The target is a regulatory protein from Eubacteriales, or possibly one domain of it: MSNNANMISIGFDNYVNFDRVIAVLAAGDPQAKKHYAAAKEERKLLDVSTGRKVRTVIILDNGFVFLSALTPETITDRAKGKEENE

The starting binder is a nanobody (VHH): QVQLVESGGGLVQAGGSLRLSCAASGSISSLSIMGWYRQAPGKQRELVAAITSGGVTIYADSVKGRFTLSRDNAKNTVYLQMNSLKPEDTAVYYCNVNQTRDYWGQGTQVTVSS

Computed backbone of the complex, before any changes:
Amino acid sequence: MSNNANMISIGFDNYVNFDRVIAVLAAGDPQAKKHYAAAKEERKLLDVSTGRKVRTVIILDNGFVFLSALTPETITDRAKGKEENE
Amino acid sequence: QVQLVESGGGLVQAGGSLRLSCAASGSISSLSIMGWYRQAPGKQRELVAAITSGGVTIYADSVKGRFTLSRDNAKNTVYLQMNSLKPEDTAVYYCNVNQTRDYWGQGTQVTVSS
Repeated sequence: MSNNANMISIGFDNYVNFDRVIAVLAAGDPQAKKHYAAAKEERKLLDVSTGRKVRTVIILDNGFVFLSALTPETITDRAKGKEENE
Repeated sequence: QVQLVESGGGLVQAGGSLRLSCAASGSISSLSIMGWYRQAPGKQRELVAAITSGGVTIYADSVKGRFTLSRDNAKNTVYLQMNSLKPEDTAVYYCNVNQTRDYWGQGTQVTVSS
């Protein structure tokens, strides 16, 4: 029933389940850079920005890290139940 | 209520190829990240490849260039084409769906003989 309930678009037809997200950080945030580097080393870094400027780093509880061109505010607004098609 | 049906494993000689498939059904989102992990005897389960709903893929360094992961979102199915197989690829391969929790298949044995 609710298998899509918390699936939030992070751009370009890519989605994450927000139940798994532990942080949404601006790309310049030092904690984002730490998680980025760790995920890249483990081959769990997924860049879904499609070549656009990375604005947000999204960290999941299973070590996956996503790079999104959407702003942190856009993503968190979508997660608060304002999910709409772009 | 999620079911993962794996197929395509088996015994193959080094240099050979296998194609694994994993069909997800039940209360599963087609938007979920899907992929494959493997576990060799005495080793930790490791990520082999994962793919997003938008088609973005990632591979373990050890398989990059040899394995190709693809996805049919309409069927909630992923395919792992494994080429140029090596004895070190011998493992149980597990399908994974990353949703509200991790869902796992029962695993399929891949054995690569030298």

Residues are numbered sequentially along each chain, not by an antibody scheme. The site spans target strands bearing M7, N14, Y15, L46, F64 and F66, neighboring loops, and helical residue R20. The binder's CDR1 lies against M7, Y15 and F66, its CDR2 meets D13, N14 and the stretch from R43 to V48, and its CDR3 faces R20.

All structures and binding effects here are computed, and none is measured. Each variant makes one substitution in the reference, the best design up to that point.

## Variant 1: position 54

Taken on its own, G to N at position 54 appears to disfavor predicted binding strongly. In CDR2, the backbone of G54 hydrogen-bonds to the target's D13 backbone and to N14. With asparagine, no reliable binding pose emerges. Glycine takes little room and allows unusual backbone angles, and this close approach may need either property.

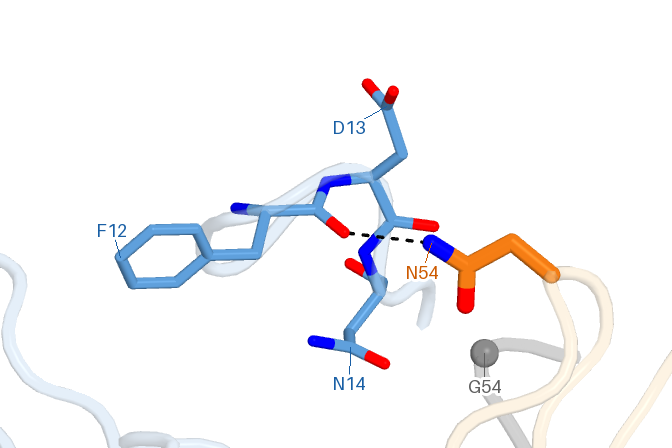
G to N at position 54 near target F12, D13 and N14, with the old side chain gray, the new one orange and target residues blue. Throughout, dashed lines are the polar contacts of just the one model drawn; some don't hold up in repeat predictions, and the text doesn't count them.

## Variant 2: position 101

The model estimates that R to I at position 101 boosts binding. This CDR3 residue only grazes the target's R20, before and after, so the contacts do not explain the gain. Removing a positive charge near another arginine may help. I101 is carried forward.

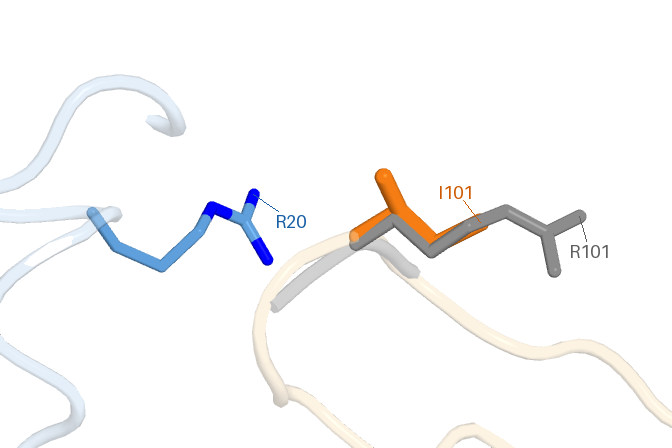
R to I at position 101, beside target R20.

## Variant 3: position 54

G to H at position 54 gives a much worse predicted binder. The glycine backbone bonds to the target's D13 and N14, whereas the histidine variant cannot be placed with confidence. Two different side chains now fare alike, which suggests that the difficulty lies in adding a side chain here at all.

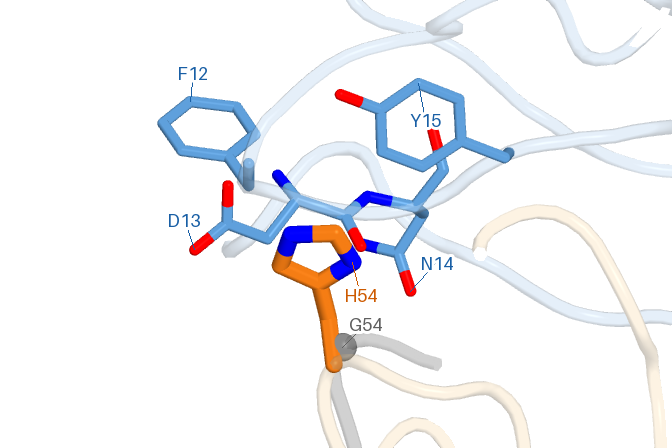
G to H at position 54, laid onto the earlier pose, with target F12, D13, N14 and Y15.

## Variant 4: position 27

Relative to the reference, S to G at position 27 leaves predicted affinity about level. The backbone of S27, in CDR1, hydrogen-bonds to the target's N3, while glycine makes no lasting contact. A bond so near the target's N-terminus, where chains are often mobile, probably contributes little. The reference keeps serine.

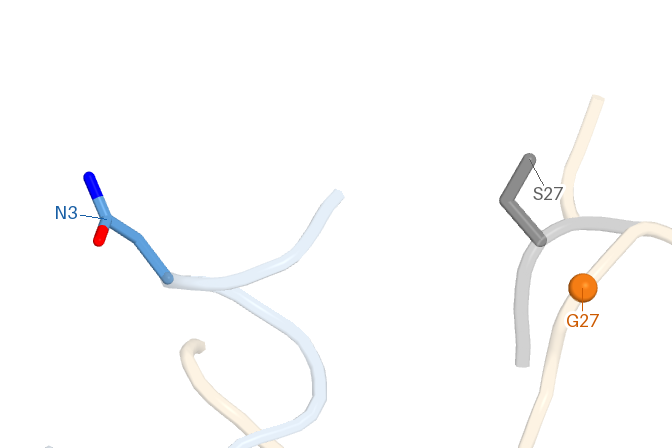
S to G at position 27, near target N3.

## Variant 5: position 31

On its own, L to S at position 31 appears to weaken modelled binding greatly. L31 in CDR1 rests against the target's M7 and Y15, and the serine variant finds no dependable pose. Leucine can cover a methionine and an aromatic ring with nonpolar surface. Small, polar serine presumably cannot do that job or support the loop in the same way.

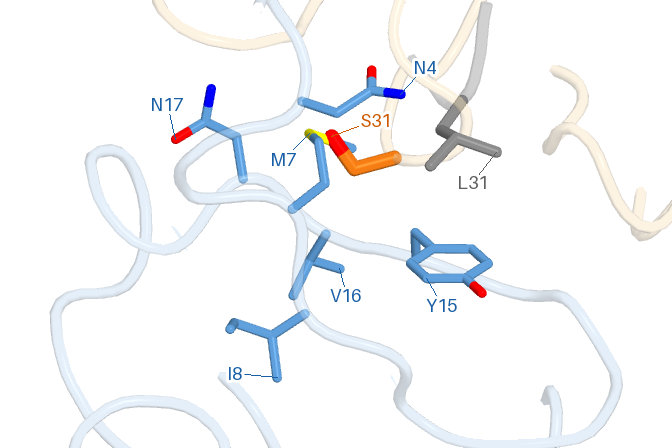
L to S at position 31, laid onto the earlier pose, with target residues including M7 and Y15.

## Variant 6: position 101

The model estimates that I to M at position 101 makes little difference to binding. Both residues merely brush the target's R20. Methionine is longer and more flexible but also uncharged, which fits the idea that shedding the original charge helps. Isoleucine stays.

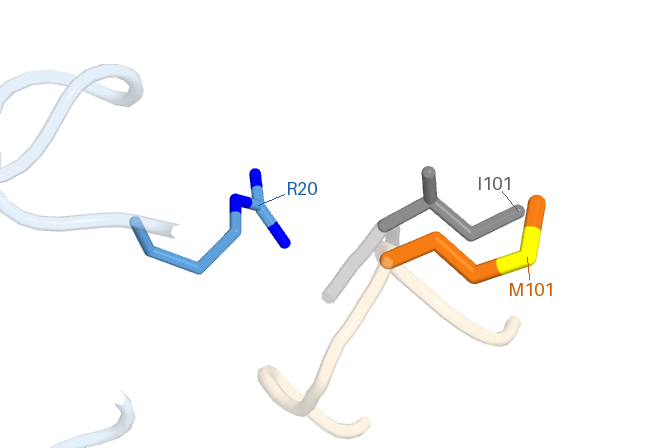
I to M at position 101, beside target R20.

## Variant 7: position 102

D to E at position 102 yields a far poorer binder in the prediction. D102 in CDR3 forms a salt bridge with the target's R20, and with glutamate no convincing complex is found. The charge is unchanged, so geometry is the likely cause: one extra methylene may carry the carboxylate past its best position.

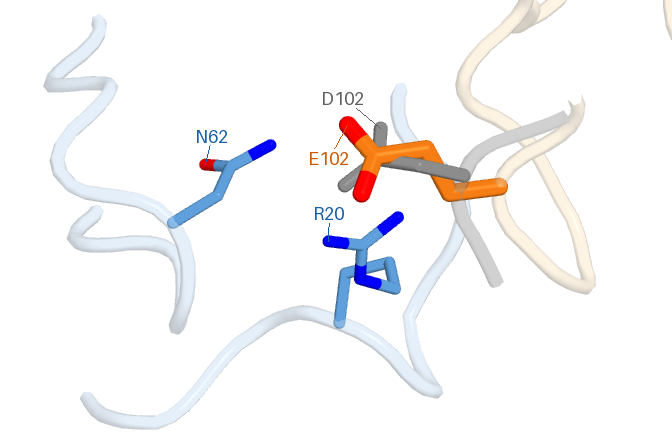
D to E at position 102, laid onto the earlier pose, with target R20 and N62.

## Variant 8: position 100

Against the reference, T to V at position 100 lowers predicted affinity. In this reference, T100 of CDR3 hydrogen-bonds to the target's N17. Valine has a similar shape but a methyl in place of the hydroxyl, and it only skims N17, D19 and R20. The binder's A50 also loses contact with target F64. Putting a purely nonpolar group among polar neighbors may account for the cost.

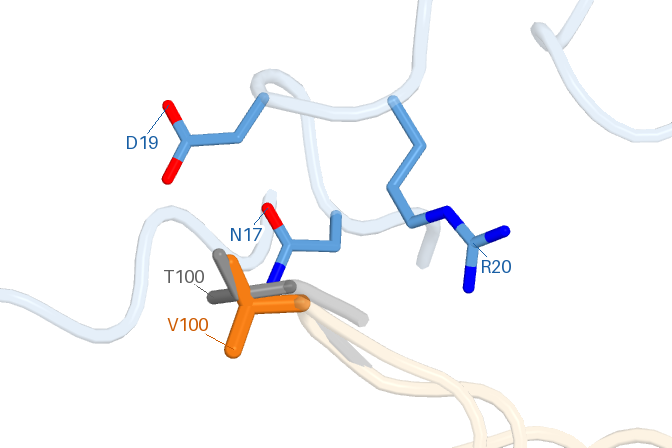
T to V at position 100, with target N17, D19 and R20.

## Variant 9: position 101

Taken alone, I to L at position 101 appears to disfavor predicted binding heavily. The slight contact with the target's R20 persists. Farther away, the binder's L47 and A50 leave target F64, and its I58 leaves K44, suggesting a shifted pose. The local contacts do not explain why leucine differs so much from isoleucine and methionine, but being uncharged is evidently not enough.

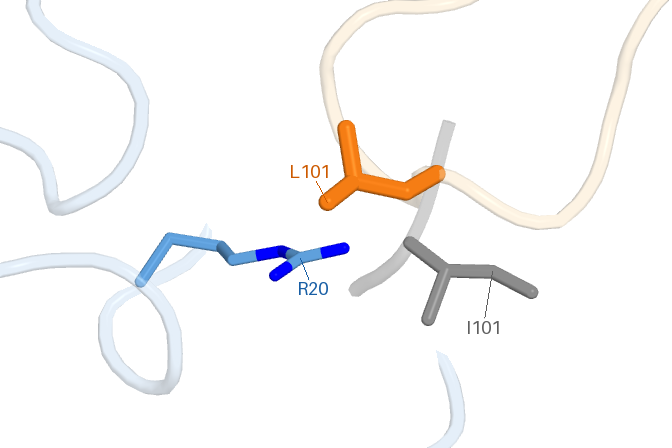
I to L at position 101 near target R20, with the old binder laid onto the new pose.

## Variant 10: position 56

By the model's estimate, V to T at position 56 diminishes binding. Both versions of this CDR2 residue lie against the target's V48. The contact survives, but threonine brings a hydroxyl to a nonpolar partner. Burying that group without a compensating hydrogen bond is a plausible penalty.

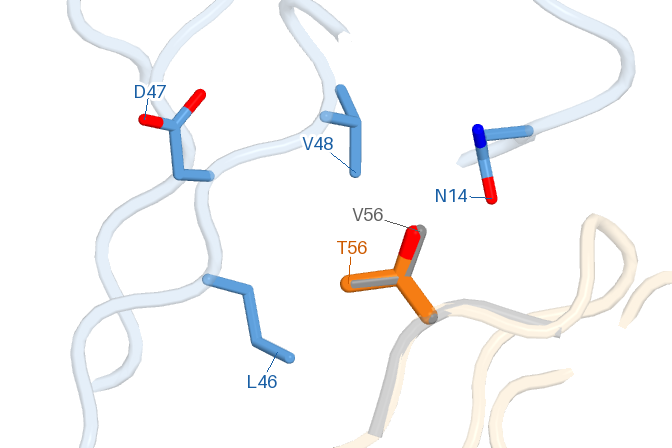
V to T at position 56, with target N14, L46, D47 and V48.

## Variant 11: position 102

D to N at position 102 makes for a much weaker predicted binder. Asparagine keeps the size of aspartate but lacks the charge for a salt bridge to the target's R20, and the pose becomes uncertain. Glutamate keeps the charge and changes the length. Together, the two results suggest that this position needs both a negative charge and a short reach.

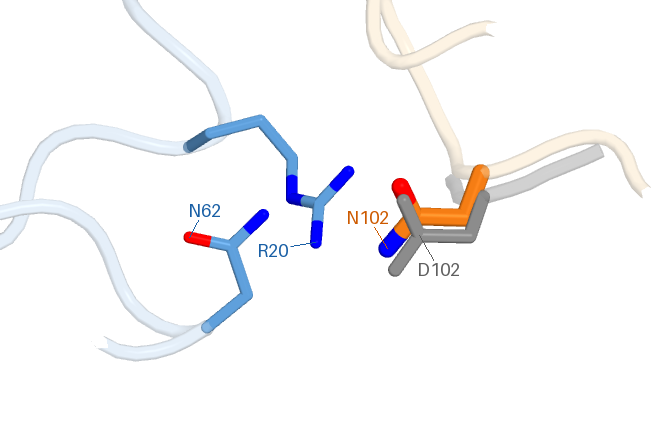
D to N at position 102, laid onto the earlier pose, with target R20 and N62.

## Variant 12: position 99

With the reference as the baseline, Q to G at position 99 raises predicted affinity. This CDR3 residue bonds to the target's R20 through its backbone, so the bond survives removal of the side chain. The binder's D102 gains a hydrogen bond to target N62, its L47 gains contact with R43, and both L47 and A50 lose contact with F64.

Glycine may let the loop settle more favorably. Because this variant improves while giving up the F64 contacts, their loss alone probably does not explain variants 8 and 9. G99 joins I101 in the reference.

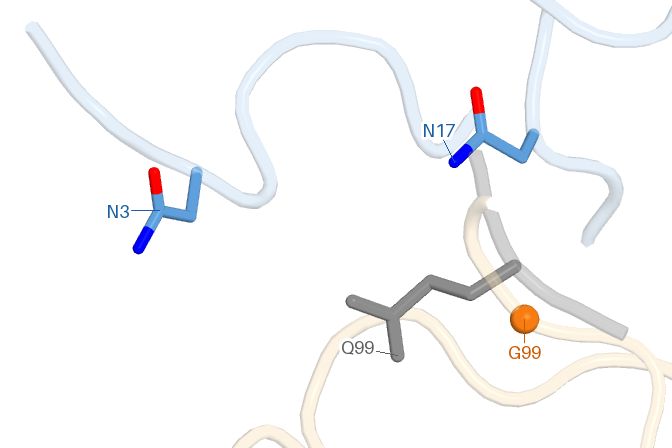
Q to G at position 99, with target N3 and N17.

## Variant 13: position 58

Taken on its own, I to V at position 58 appears to favor binding in the model. In the current reference, I58 of CDR2 sits against the target's L46. Valine keeps that contact and adds R43, while the binder's A50 regains F64. Valine is branched like isoleucine but one carbon smaller, which may let this face seat more snugly. V58 is carried forward.

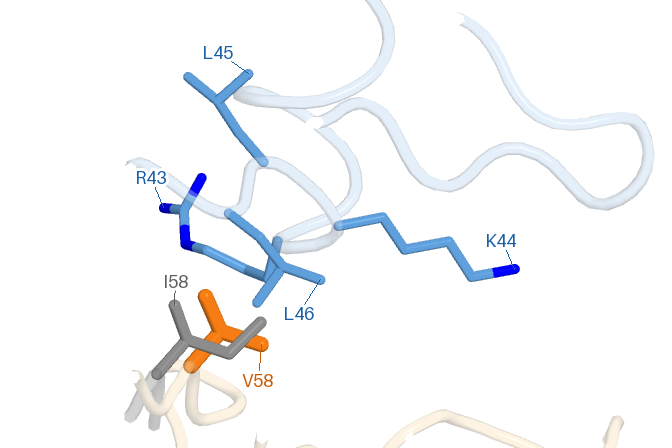
I to V at position 58, with target R43, K44, L45 and L46.

## Variant 14: position 55

The model estimates that G to F at position 55 leaves binding essentially unchanged. Either residue has only marginal contact with the target's N14. The ring probably points away from the interface, so this CDR2 glycine tolerates bulk even though its neighbor G54 does not. The substitution is not kept.

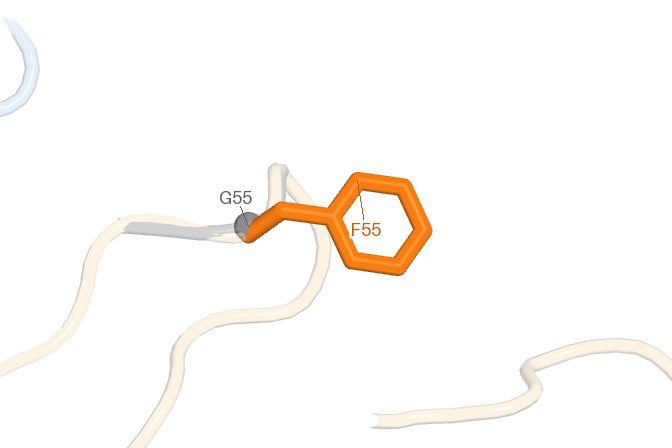
G to F at position 55, with no target residue close enough to be drawn.

## Variant 15: position 100

T to E at position 100 brings no real change in predicted binding. In the current reference, T100 no longer hydrogen-bonds to the target's N17 and only grazes it and R20, so there is little to lose. Glutamate brushes these and D19 without forming a salt bridge.

In CDR1, S29 gains contact with target M7, and L31 with M7 and Y15. Meanwhile the binder's S32 loses its bond to the Y15 backbone, and its I33 leaves L46 and F64. These changes may offset each other, and threonine stays.

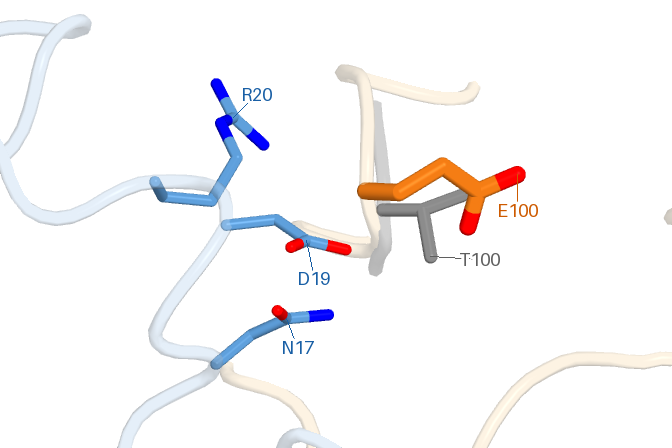
T to E at position 100, with target N17, D19 and R20.

## Variant 16: position 52

Compared with the reference, T to W at position 52 sharply lowers predicted affinity. T52 in CDR2 does two jobs, hydrogen-bonding to the target's N14 and nestling against L46 and F66. Tryptophan gives no trustworthy pose. It lacks the hydroxyl and is probably too large for the space.

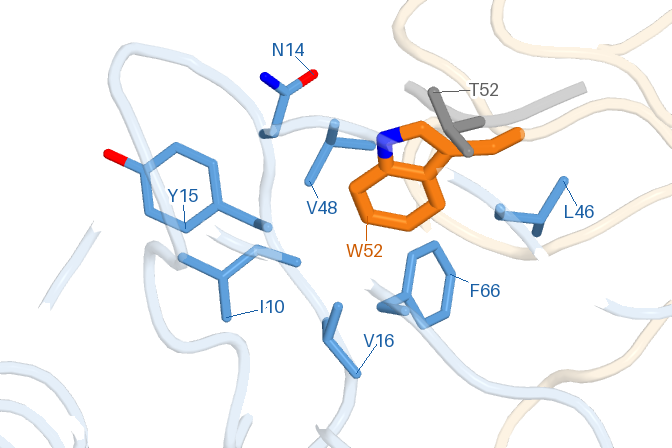
T to W at position 52, with target residues including N14, L46 and F66.

## Variant 17: position 52

By itself, T to L at position 52 appears to disfavor modelled binding strongly. Leucine is chemically suited to the target's L46 and F66, but it cannot replace threonine's hydrogen bond to N14, and again no pose is well supported. Both replacements add bulk and remove the hydroxyl, so the two effects cannot be separated.

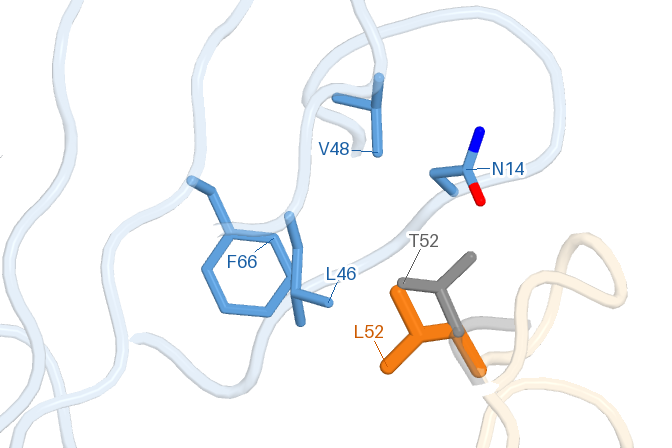
T to L at position 52, with target N14, L46, V48 and F66.

## Variant 18: position 32

The model estimates that S to V at position 32 greatly diminishes binding. S32 in CDR1 hydrogen-bonds to the backbone of the target's Y15. Valine loses that bond and instead presses against M7, Y15, V16 and F66. Touching more residues need not help: the branched side chain may crowd the strand and leave a polar backbone group without a partner.

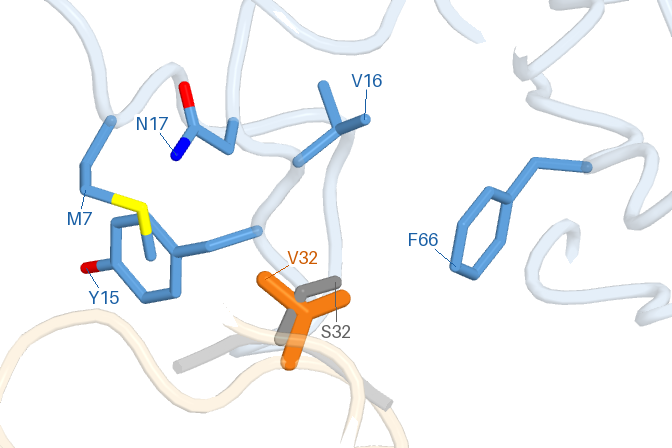
S to V at position 32, with target M7, Y15, V16, N17 and F66.

## Variant 19: position 100

T to H at position 100 gives about the same predicted binding. Where threonine skims the target's N17 and R20, histidine lies against D19. The binder's L31 gains target M7 and Y15, and its L47 gains K44, while S32 loses its Y15 bond and I33 leaves L46 and F64. As with glutamate, a polar residue is tolerated and the contacts seem to trade evenly. The reference is unchanged.

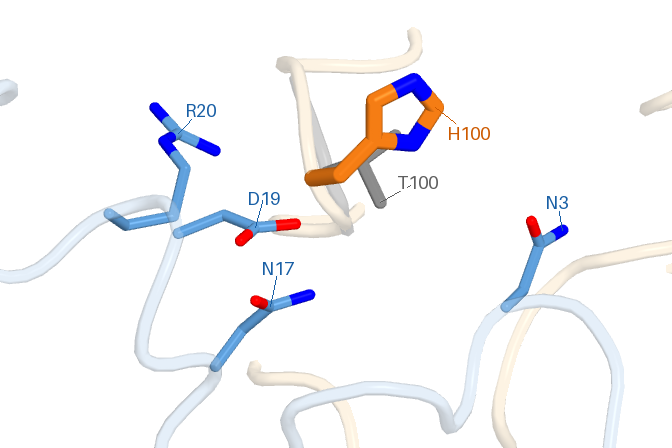
T to H at position 100, with target N3, N17, D19 and R20.

## The resulting design

The best design overall combines R to I at position 101, Q to G at position 99 and I to V at position 58. It is predicted to bind far better than the start, with a confidently modelled interface.

Its sequence is: QVQLVESGGGLVQAGGSLRLSCAASGSISSLSIMGWYRQAPGKQRELVAAITSGGVTVYADSVKGRFTLSRDNAKNTVYLQMNSLKPEDTAVYYCNVNGTIDYWGQGTQVTVSS

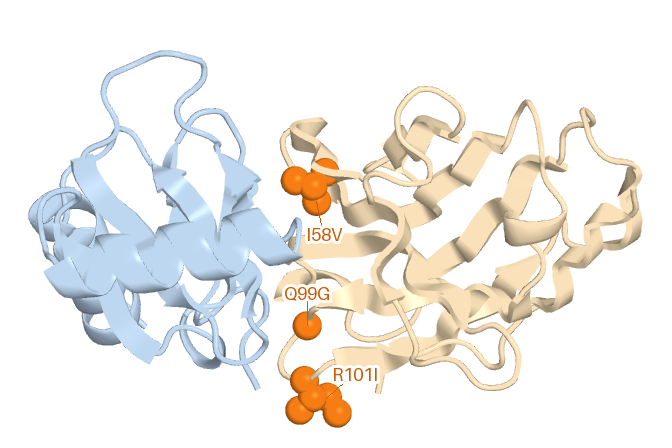
The whole final complex, with the target pale blue, the binder pale orange and side chains that differ from the start as orange spheres.

## What this target wants

The predictions favor small, precisely placed binder residues along the target's D13 to Y15: glycine at 54, threonine at 52 and serine at 32. At the target's R20 they favor aspartate at binder position 102, which also bonds to N62, together with glycine at 99. Isoleucine or methionine does best at 101, for reasons the contacts leave open.

Nonpolar target surfaces favor modest aliphatic partners: valine at 56 against V48, valine at 58 against L46, and leucine at 31, although its contacts with M7 and Y15 come and go. The binder's I33, L47 and A50 cover F64, its S53 bonds to the target backbone, its D61 pairs with R43 and its N98 bonds to N62, but these positions are untested.

The predictions argue against added bulk at 32, 52 or 54, polar replacements at 31 or 56, a change of length or charge at 102, leucine at 101 and valine at 100. Positions 27 and 55 tolerate the substitutions tried, as does 100 with polar residues, without any predicted gain.